# Substitutions in a nanobody designed against a Croceicoccus YCII-related domain-containing protein

Target, a YCII-related domain-containing protein from Croceicoccus: MFILDITYTAPTERMDELLPDHVAWLEKGRDAGRFVAWGRKVPRTGGMVFAVGVRVEIEAEAQRDPFVANGAASVTVIEFDAKFAAEGLEALRR

Starting nanobody (VHH), numbered sequentially along the chain: QVQLVESGGGLVQPGRSLRLSCAASGYTVSDDWNAWYRQAPGKQRELVASISDSDYTYYADSVKGRFTISRDNGKNTVYLQMNSLKPEDTAVYYCNVGWGVYWGQGTQVTVSS

Predicted complex (target, then binder):
């Protein structure tokens, strides 16, 4: 399991301009079975995407995020080995 | 439980207007990105308009100047005002909240002589 830890590096107006493209990227990843959860950080400093696959492919996909590709955010790919997931969260253990 | 109910679709002549509504429950539209998509038969679903939590609006080139997205936070409702409708606007229109997560069942818009 991977977490794409996204940190905004551009002003809110720039993030808003890119947001439709970013959401399209999220949807493509979900439809491909790569992305299993996502959300916005609180406070609004970035987001997180929970992904399944192999590290090389997930790292390449992280660089295709329109936020990252346009220089408006940075991303760190965190791999974790989920030891426990509650009922209904089994995807976390992939 | 999140529910989205679209309404306001119908059959209209070219050049007419329609106003679509998406009433949300179980999800607050006021502080998030909201969108209208459409899907014509045999085509991929496309983003038509979106509004961010900062009220920044986006429009597809094919609808720019004719369509307006808005929301009423007090009614927890997102709107799409569609003016100067063309036959090419014929599609099922879907509202989306939650960044691609929650979808309505769609409302049919048909623009025909």
């Amino acid at each position: 399991m991977f977490i794409l830890d996204i940190t905004y590096t551009a002003p809110t107006e720039r993030m808003d301009e890119l947001l439709p493209d970013h959401v399209a990227w999220l949807e493509k990843g979900r439809d491909a079975g790569r992305f299993v959860a996502w959300g916005r950080k609180v406070p609004r400093t970035g987001g997180m995407v929970f992904a399944v696959g192999v590290r090389v492919e997930i790292e390449a996909e992280a660089q295709r995020d329109p936020f990252v590709a346009n220089g408006a955010a940075s991303v760190t790919v965190i791999e974790f080995d989920a030891k426990f997931a509650a009922e209904g969260l089994e995807a976390l253990r992939r | 439980q999140v529910q989205l109910v679209e309404s306001g679709g119908g059959l209209v002549q070219p050049g007419r207007s329609l106003r679509l509504s998406c009433a949300a429950s179980g999800y607050t539209v006021s502080d998030d990105w909201n969108a209208w998509y459409r899907q014509a038969p045999g085509k991929q679903r496309e983003l038509v308009a979106s509004i961010s939590d900062s009220d920044y609006t986006y429009y597809a080139d094919s609808v720019k100047g004719r369509f307006t997205i808005s929301r009423d936070n007090g009614k927890n409702t997102v709107y799409l005002q569609m003016n100067s409708l063309k036959p090419e606007d014929t599609a099922v229109y879907y509202c989306n909240v939650g960044w691609g997560v929650y979808w309505g069942q769609g409302t049919q818009v048909t623009v025909s002589s």

All structures are computed, and each change in binding reflects a prediction model's assessment of the interface rather than a measurement.

## 1. Candidate W99E

This CDR3 substitution is predicted to boost binding. The binder's Trp99 lies against target Leu19, His22, Val23, Leu26 and Arg40. Glu99 keeps only the Val23 and Arg40 contacts and the backbone hydrogen bond to target Trp38, but adds a salt bridge to Arg40. Binder Trp33 also reaches target Pro20. Charge pairing appears to outweigh the lost hydrophobic surface, and this candidate becomes the parent sequence.

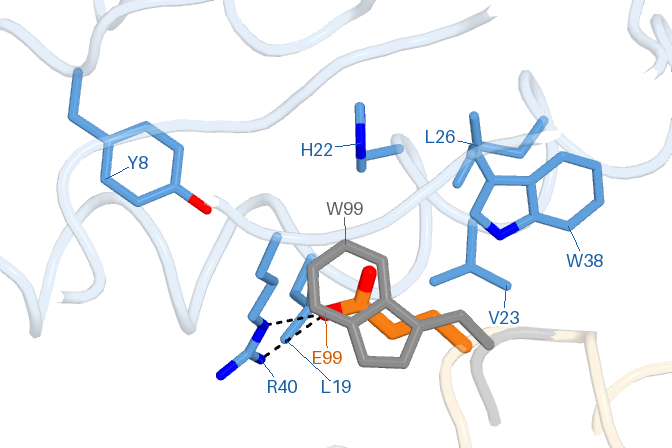
W99E, with the old side chain in gray, the new one in orange and target residues, including Val23, Trp38 and Arg40, in blue. Here and below, any dashes link polar atoms that lie close in one sampled model; some don't hold up in repeat predictions, and the text doesn't count them.

## 2. Candidate W33L

The predicted effect of this CDR1 substitution is negative. Binder Trp33 covers target Leu19, Pro20 and Val23, whereas leucine misses Val23. Binder Tyr58 and Glu99 also lose packing against target Pro20 and Arg40, respectively. This nonpolar helical patch probably needs the broad indole ring, and Trp33 stays.

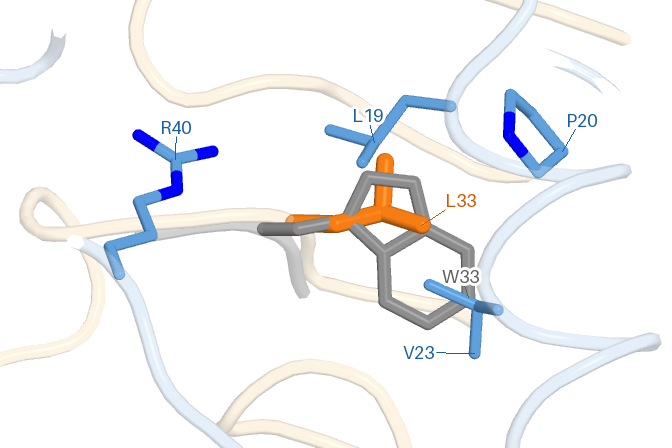
W33L beside target Leu19, Pro20, Val23 and Arg40.

## 3. Candidate Y58V

Y58V, in CDR2, is predicted to be advantageous. Both side chains rest on target Pro20. Binder Tyr56 gains contact with target Glu13, while hydrogen bonds from binder Tyr37 to target Glu27 and binder Ser54 to target Asp16 disappear. These contacts do not readily explain the gain. Val58 joins the parent sequence.

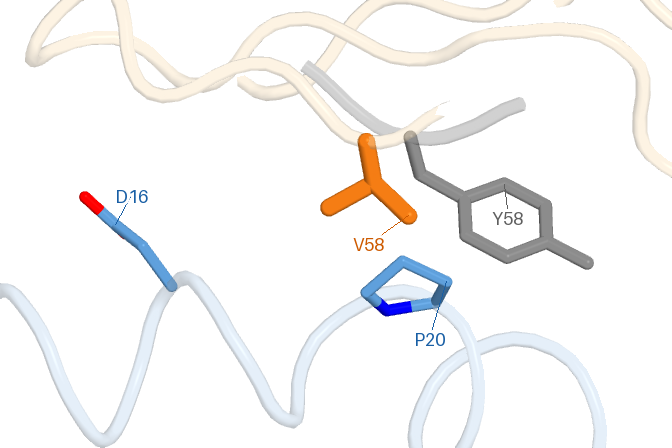
Y58V with target Asp16 and Pro20.

## 4. Candidate D32S/S54N/Y56A/V101A

Together, these substitutions give a predicted loss. In the binder, Ser32 gives up the Asp32 salt bridge to target Arg40, and Ala56 retains target Asp16 but not Glu13 or Glu17. Ala101 only grazes target Trp38, against which valine sat. A new hydrogen bond from binder Asn54 to Asp16 apparently fails to compensate. No single substitution can be blamed, and none is kept.

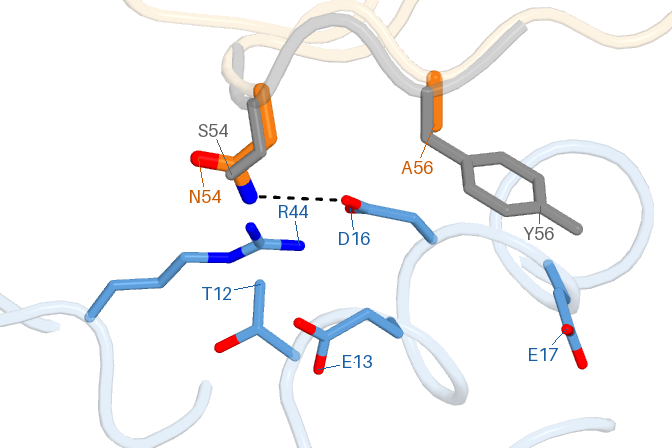
Y56A and S54N near target Glu13, Asp16 and Glu17.

## 5. Candidate V101E

This CDR3 substitution is predicted to diminish binding sharply. Binder Val101 leans on target Trp38, while glutamate finds no stable partner. A carboxylate may be costly beside this aromatic surface with no salt bridge to offset it. The parent sequence is unchanged.

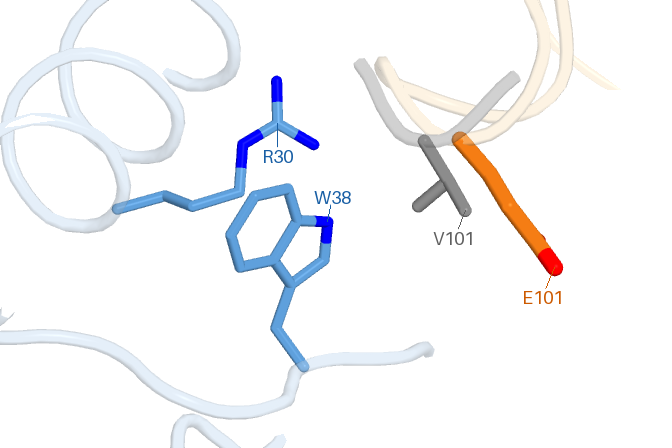
V101E near target Arg30 and Trp38.

## 6. Candidate D31N/S50L/D53F/Y56W

The combination is predicted to be severely damaging. The binder can no longer be placed reliably, so its new contacts are unknown. In the parent sequence, Asp53 pairs with target Arg40 and Arg44, Tyr56 lies along target Glu13, Asp16 and Glu17, and Asp31 and Ser50 make only marginal contact. Lost charge pairing and added bulk are both plausible causes. All four substitutions are discarded.

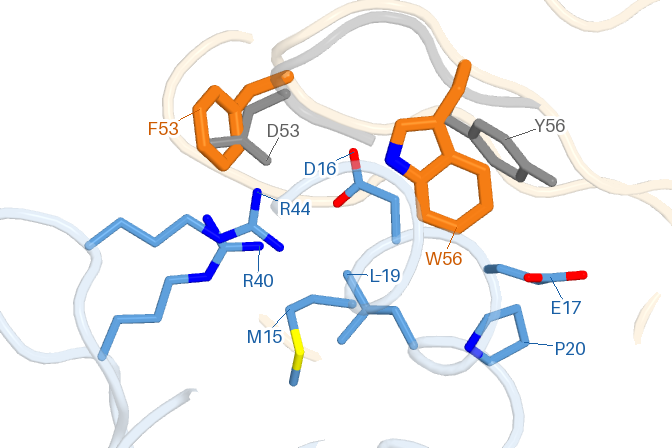
Y56W and D53F, laid onto the parent sequence's pose, near target Asp16, Glu17, Arg40 and Arg44.

## 7. Candidate S52P/D53E/V58W/V101L

This set is predicted to be beneficial. In CDR2, Pro52 still sits against target Asp16 but lacks serine's hydrogen bond. Glu53 preserves the salt bridges to target Arg40 and Arg44, and Trp58 takes over the contact with target Pro20. In CDR3, Leu101 loses valine's contact with target Trp38.

Elsewhere, binder Tyr37 lies against target Glu27 and hydrogen-bonds to it again, and binder Ser54 recovers its bond to Asp16. Binder Tyr56 and Glu99 lose packing against Asp16 and Arg40, respectively, and binder Gly100 loses its backbone bond to target Arg30. The gain cannot be assigned to one substitution, and all four enter the parent sequence.

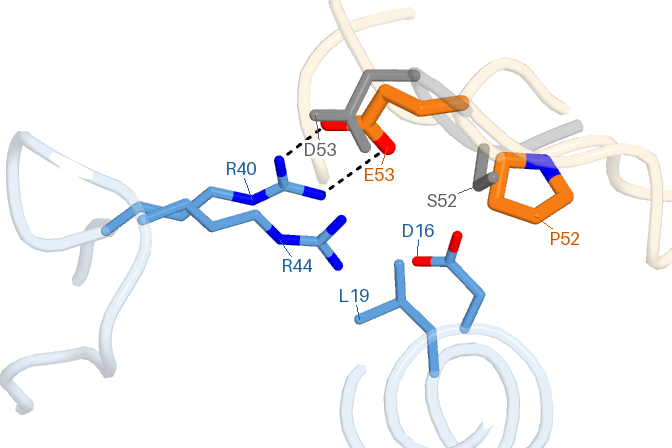
D53E and S52P with target Asp16, Leu19, Arg40 and Arg44.

## 8. Candidate D32Q

D32Q, in CDR1, is predicted to be deleterious. Binder Asp32 forms a salt bridge with target Arg40, whereas the neutral glutamine makes no persistent contact. The missing charge is the likely cause, and Asp32 is retained.

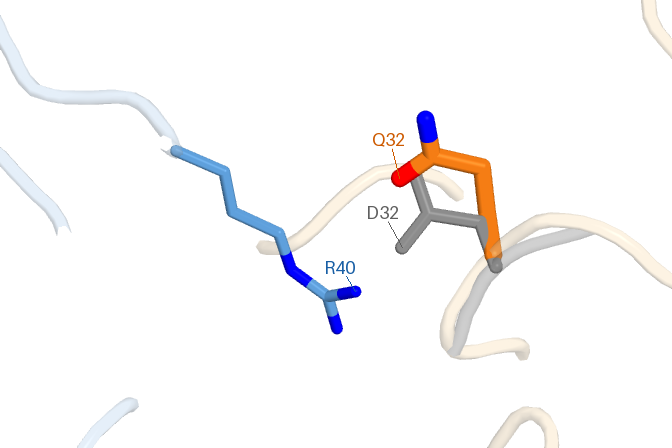
D32Q beside target Arg40.

## 9. Candidate D32G

Glycine at this position brings a predicted loss. With no side chain, binder Gly32 cannot replace the salt bridge to target Arg40, and it may also loosen the loop. The substitution is not adopted.

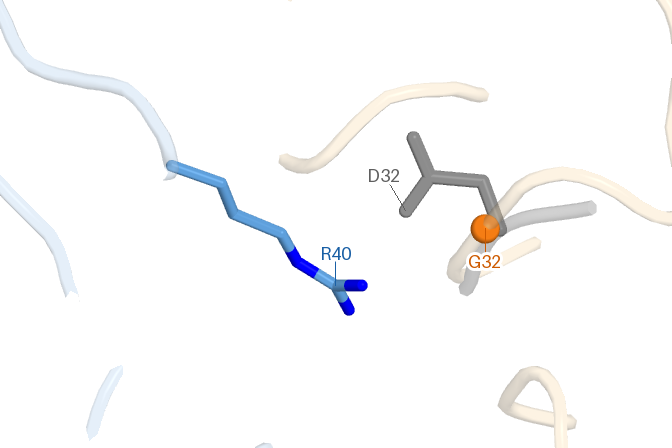
D32G beside target Arg40.

## 10. Candidate D32N

The predicted effect is strongly negative. Asparagine is nearly the shape of aspartate yet fails to hold target Arg40, which points to charge as the requirement. Binder Tyr37 also loses packing against target Glu27, and binder Arg45 moves away from target Arg30. This hints at a wider shift, although why asparagine fares worse than glutamine or glycine is unclear. Asp32 stays.

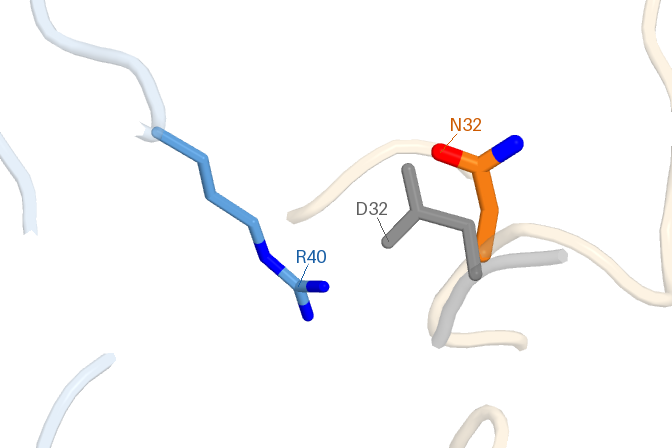
D32N beside target Arg40.

## 11. Candidate E53M

A large predicted loss follows this CDR2 substitution. Binder Met53 touches target Arg44 but forms neither of glutamate's salt bridges, to Arg40 and Arg44. Those pairings evidently matter more than any repulsion from nearby target Asp16, and Glu53 is kept.

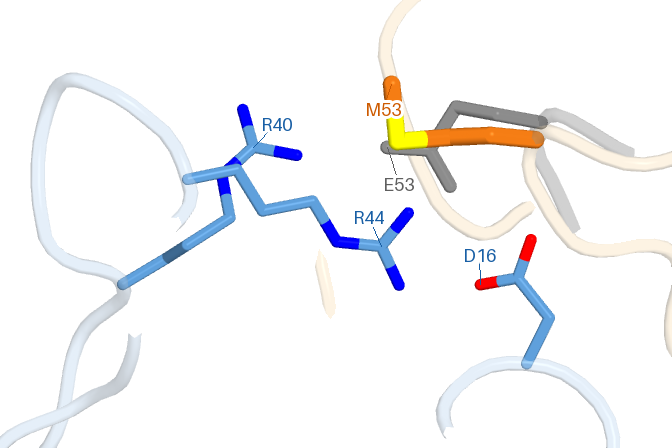
E53M among target Asp16, Arg40 and Arg44.

## 12. Candidate P52T/E53S/W58Y/G100S

These substitutions are predicted to diminish binding greatly. Binder Thr52 and Ser100 add hydrogen bonds to target Asp16 and Glu27, respectively. Binder Tyr58 keeps the contact with target Pro20, and binder Tyr56 regains Asp16. Binder Ser53, however, loses both arginine salt bridges. That is the likeliest cause given E53M, though it is not isolated here. The parent sequence stands.

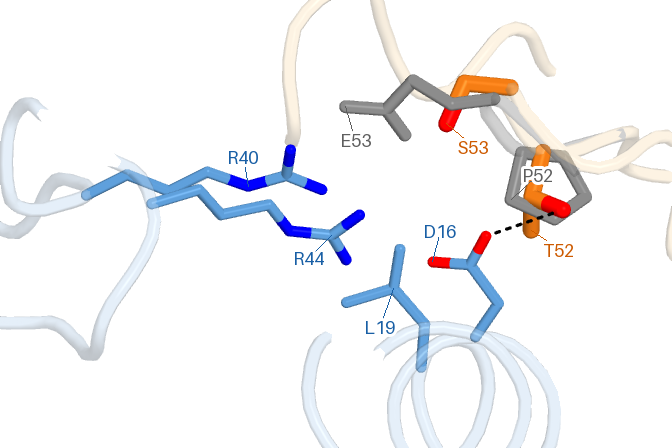
E53S and P52T with target Asp16, Leu19, Arg40 and Arg44.

## 13. Candidate S54T

This CDR2 substitution is predicted to be neutral. Binder Thr54 preserves serine's backbone and side-chain hydrogen bonds to target Asp16, and adds packing against target Glu13 and Asp16. The shared hydroxyl seems sufficient, with little to gain from the extra methyl group. Ser54 remains.

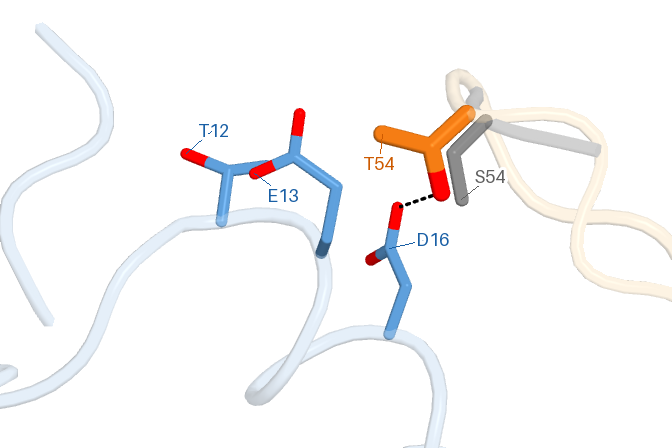
S54T near target Thr12, Glu13 and Asp16.

## 14. Candidate Y56T

Y56T is predicted to be tolerated, with essentially no change. In CDR2, the Tyr56 ring lies against target Glu17, while threonine only brushes target Glu13 and Glu17. The ring's contact therefore appears to contribute little. Tyr56 stays in the parent sequence.

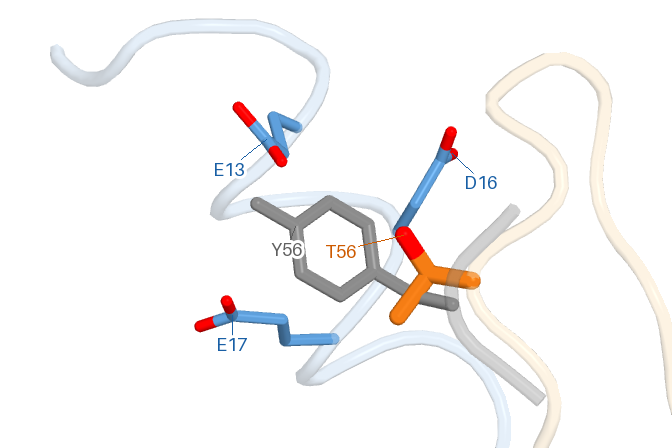
Y56T near target Glu13, Asp16 and Glu17.

## 15. Candidate W58Y

The predicted effect is neutral. Either aromatic ring at binder position 58 covers target Pro20, suggesting that the larger indole is not needed here. This also makes W58Y an unlikely cause of the loss in candidate 12. Trp58 is retained.

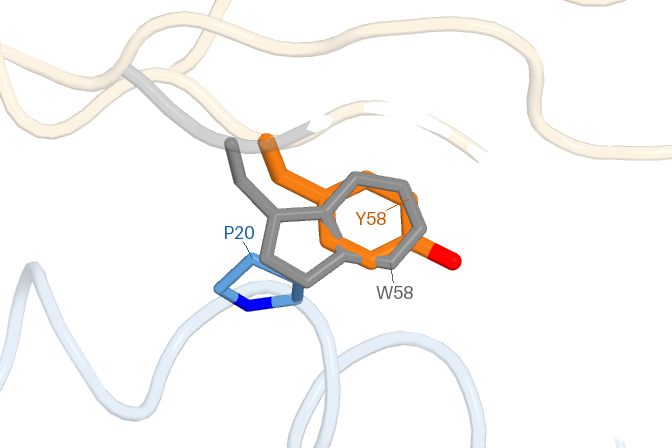
W58Y beside target Pro20.

## 16. Candidate P52K

Lysine at this CDR2 position is predicted to be highly deleterious. Binder Pro52 fits against target Asp16, but the lysine variant has no dependable docked position. Although lysine could in principle pair with aspartate, it may be too long for the space or disfavored by the nearby target arginines. Pro52 is kept.

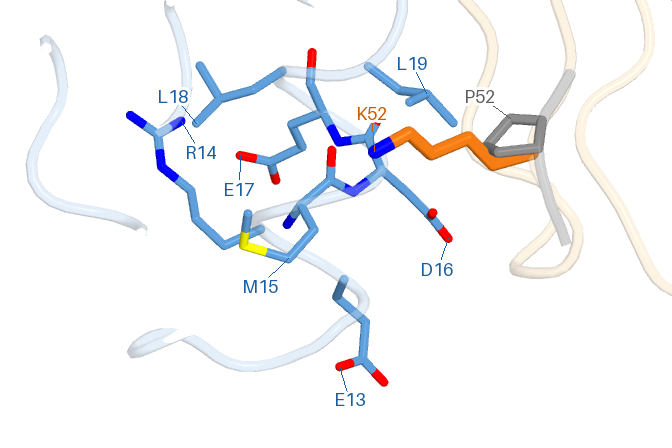
P52K, laid onto the parent sequence's pose, beside target residues Glu13 through Leu19.

## 17. Candidate S50D

This CDR2 substitution produces a large predicted loss. Binder Ser50 only skims target Pro20, and with aspartate the arrangement of the complex becomes uncertain. No contacts are available to explain this, but an unpaired charge beside a nonpolar patch may be responsible. Ser50 stays.

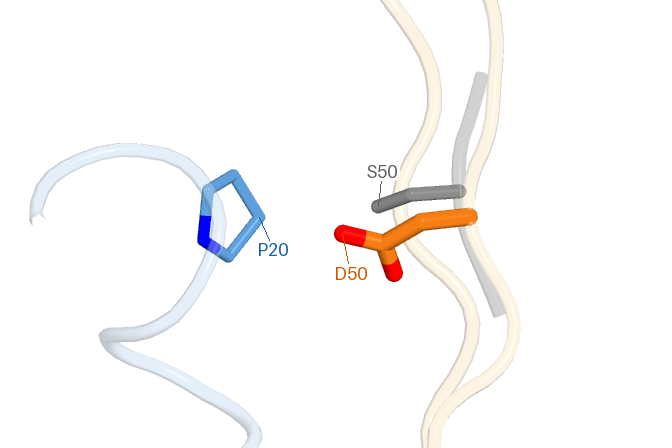
S50D beside target Pro20.

## Final design and target preferences

The best design overall is candidate 7: QVQLVESGGGLVQPGRSLRLSCAASGYTVSDDWNAWYRQAPGKQRELVASIPESDYTWYADSVKGRFTISRDNGKNTVYLQMNSLKPEDTAVYYCNVGEGLYWGQGTQVTVSS

It carries S52P/D53E/Y58W/W99E/V101L relative to the start and is predicted to bind far better, with moderate confidence in the modelled interface.

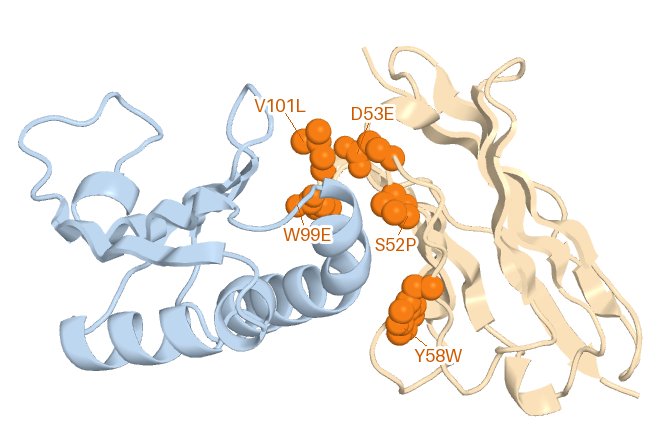
The final complex, with the target in pale blue, the binder in pale orange and side chains that differ from the start as orange spheres.

Above all, the predictions favor acidic side chains around the target's arginines. Binder Asp32, Glu53 and Glu99 all pair with Arg40, and Glu53 also reaches Arg44. Every candidate that removes the charge at position 32 or 53 has a predicted loss.

On the target helix bearing Leu19, Pro20 and Val23, the predictions favor nonpolar cover. Binder position 33 does better with tryptophan than leucine, while position 58 accepts valine, tyrosine or tryptophan. Framework Leu47 also contacts target Pro20, and framework Tyr37 hydrogen-bonds to target Glu27, though neither is varied here. Near target Asp16, a compact residue at binder position 52 and serine or threonine at 54 appear suitable, and position 56 tolerates threonine in place of tyrosine.

The predictions argue against lysine at binder position 52, aspartate at 50 and glutamate at 101, and against trading salt bridges for neutral hydrogen bonds. Negative charge is expected to help where a target arginine is placed to meet it.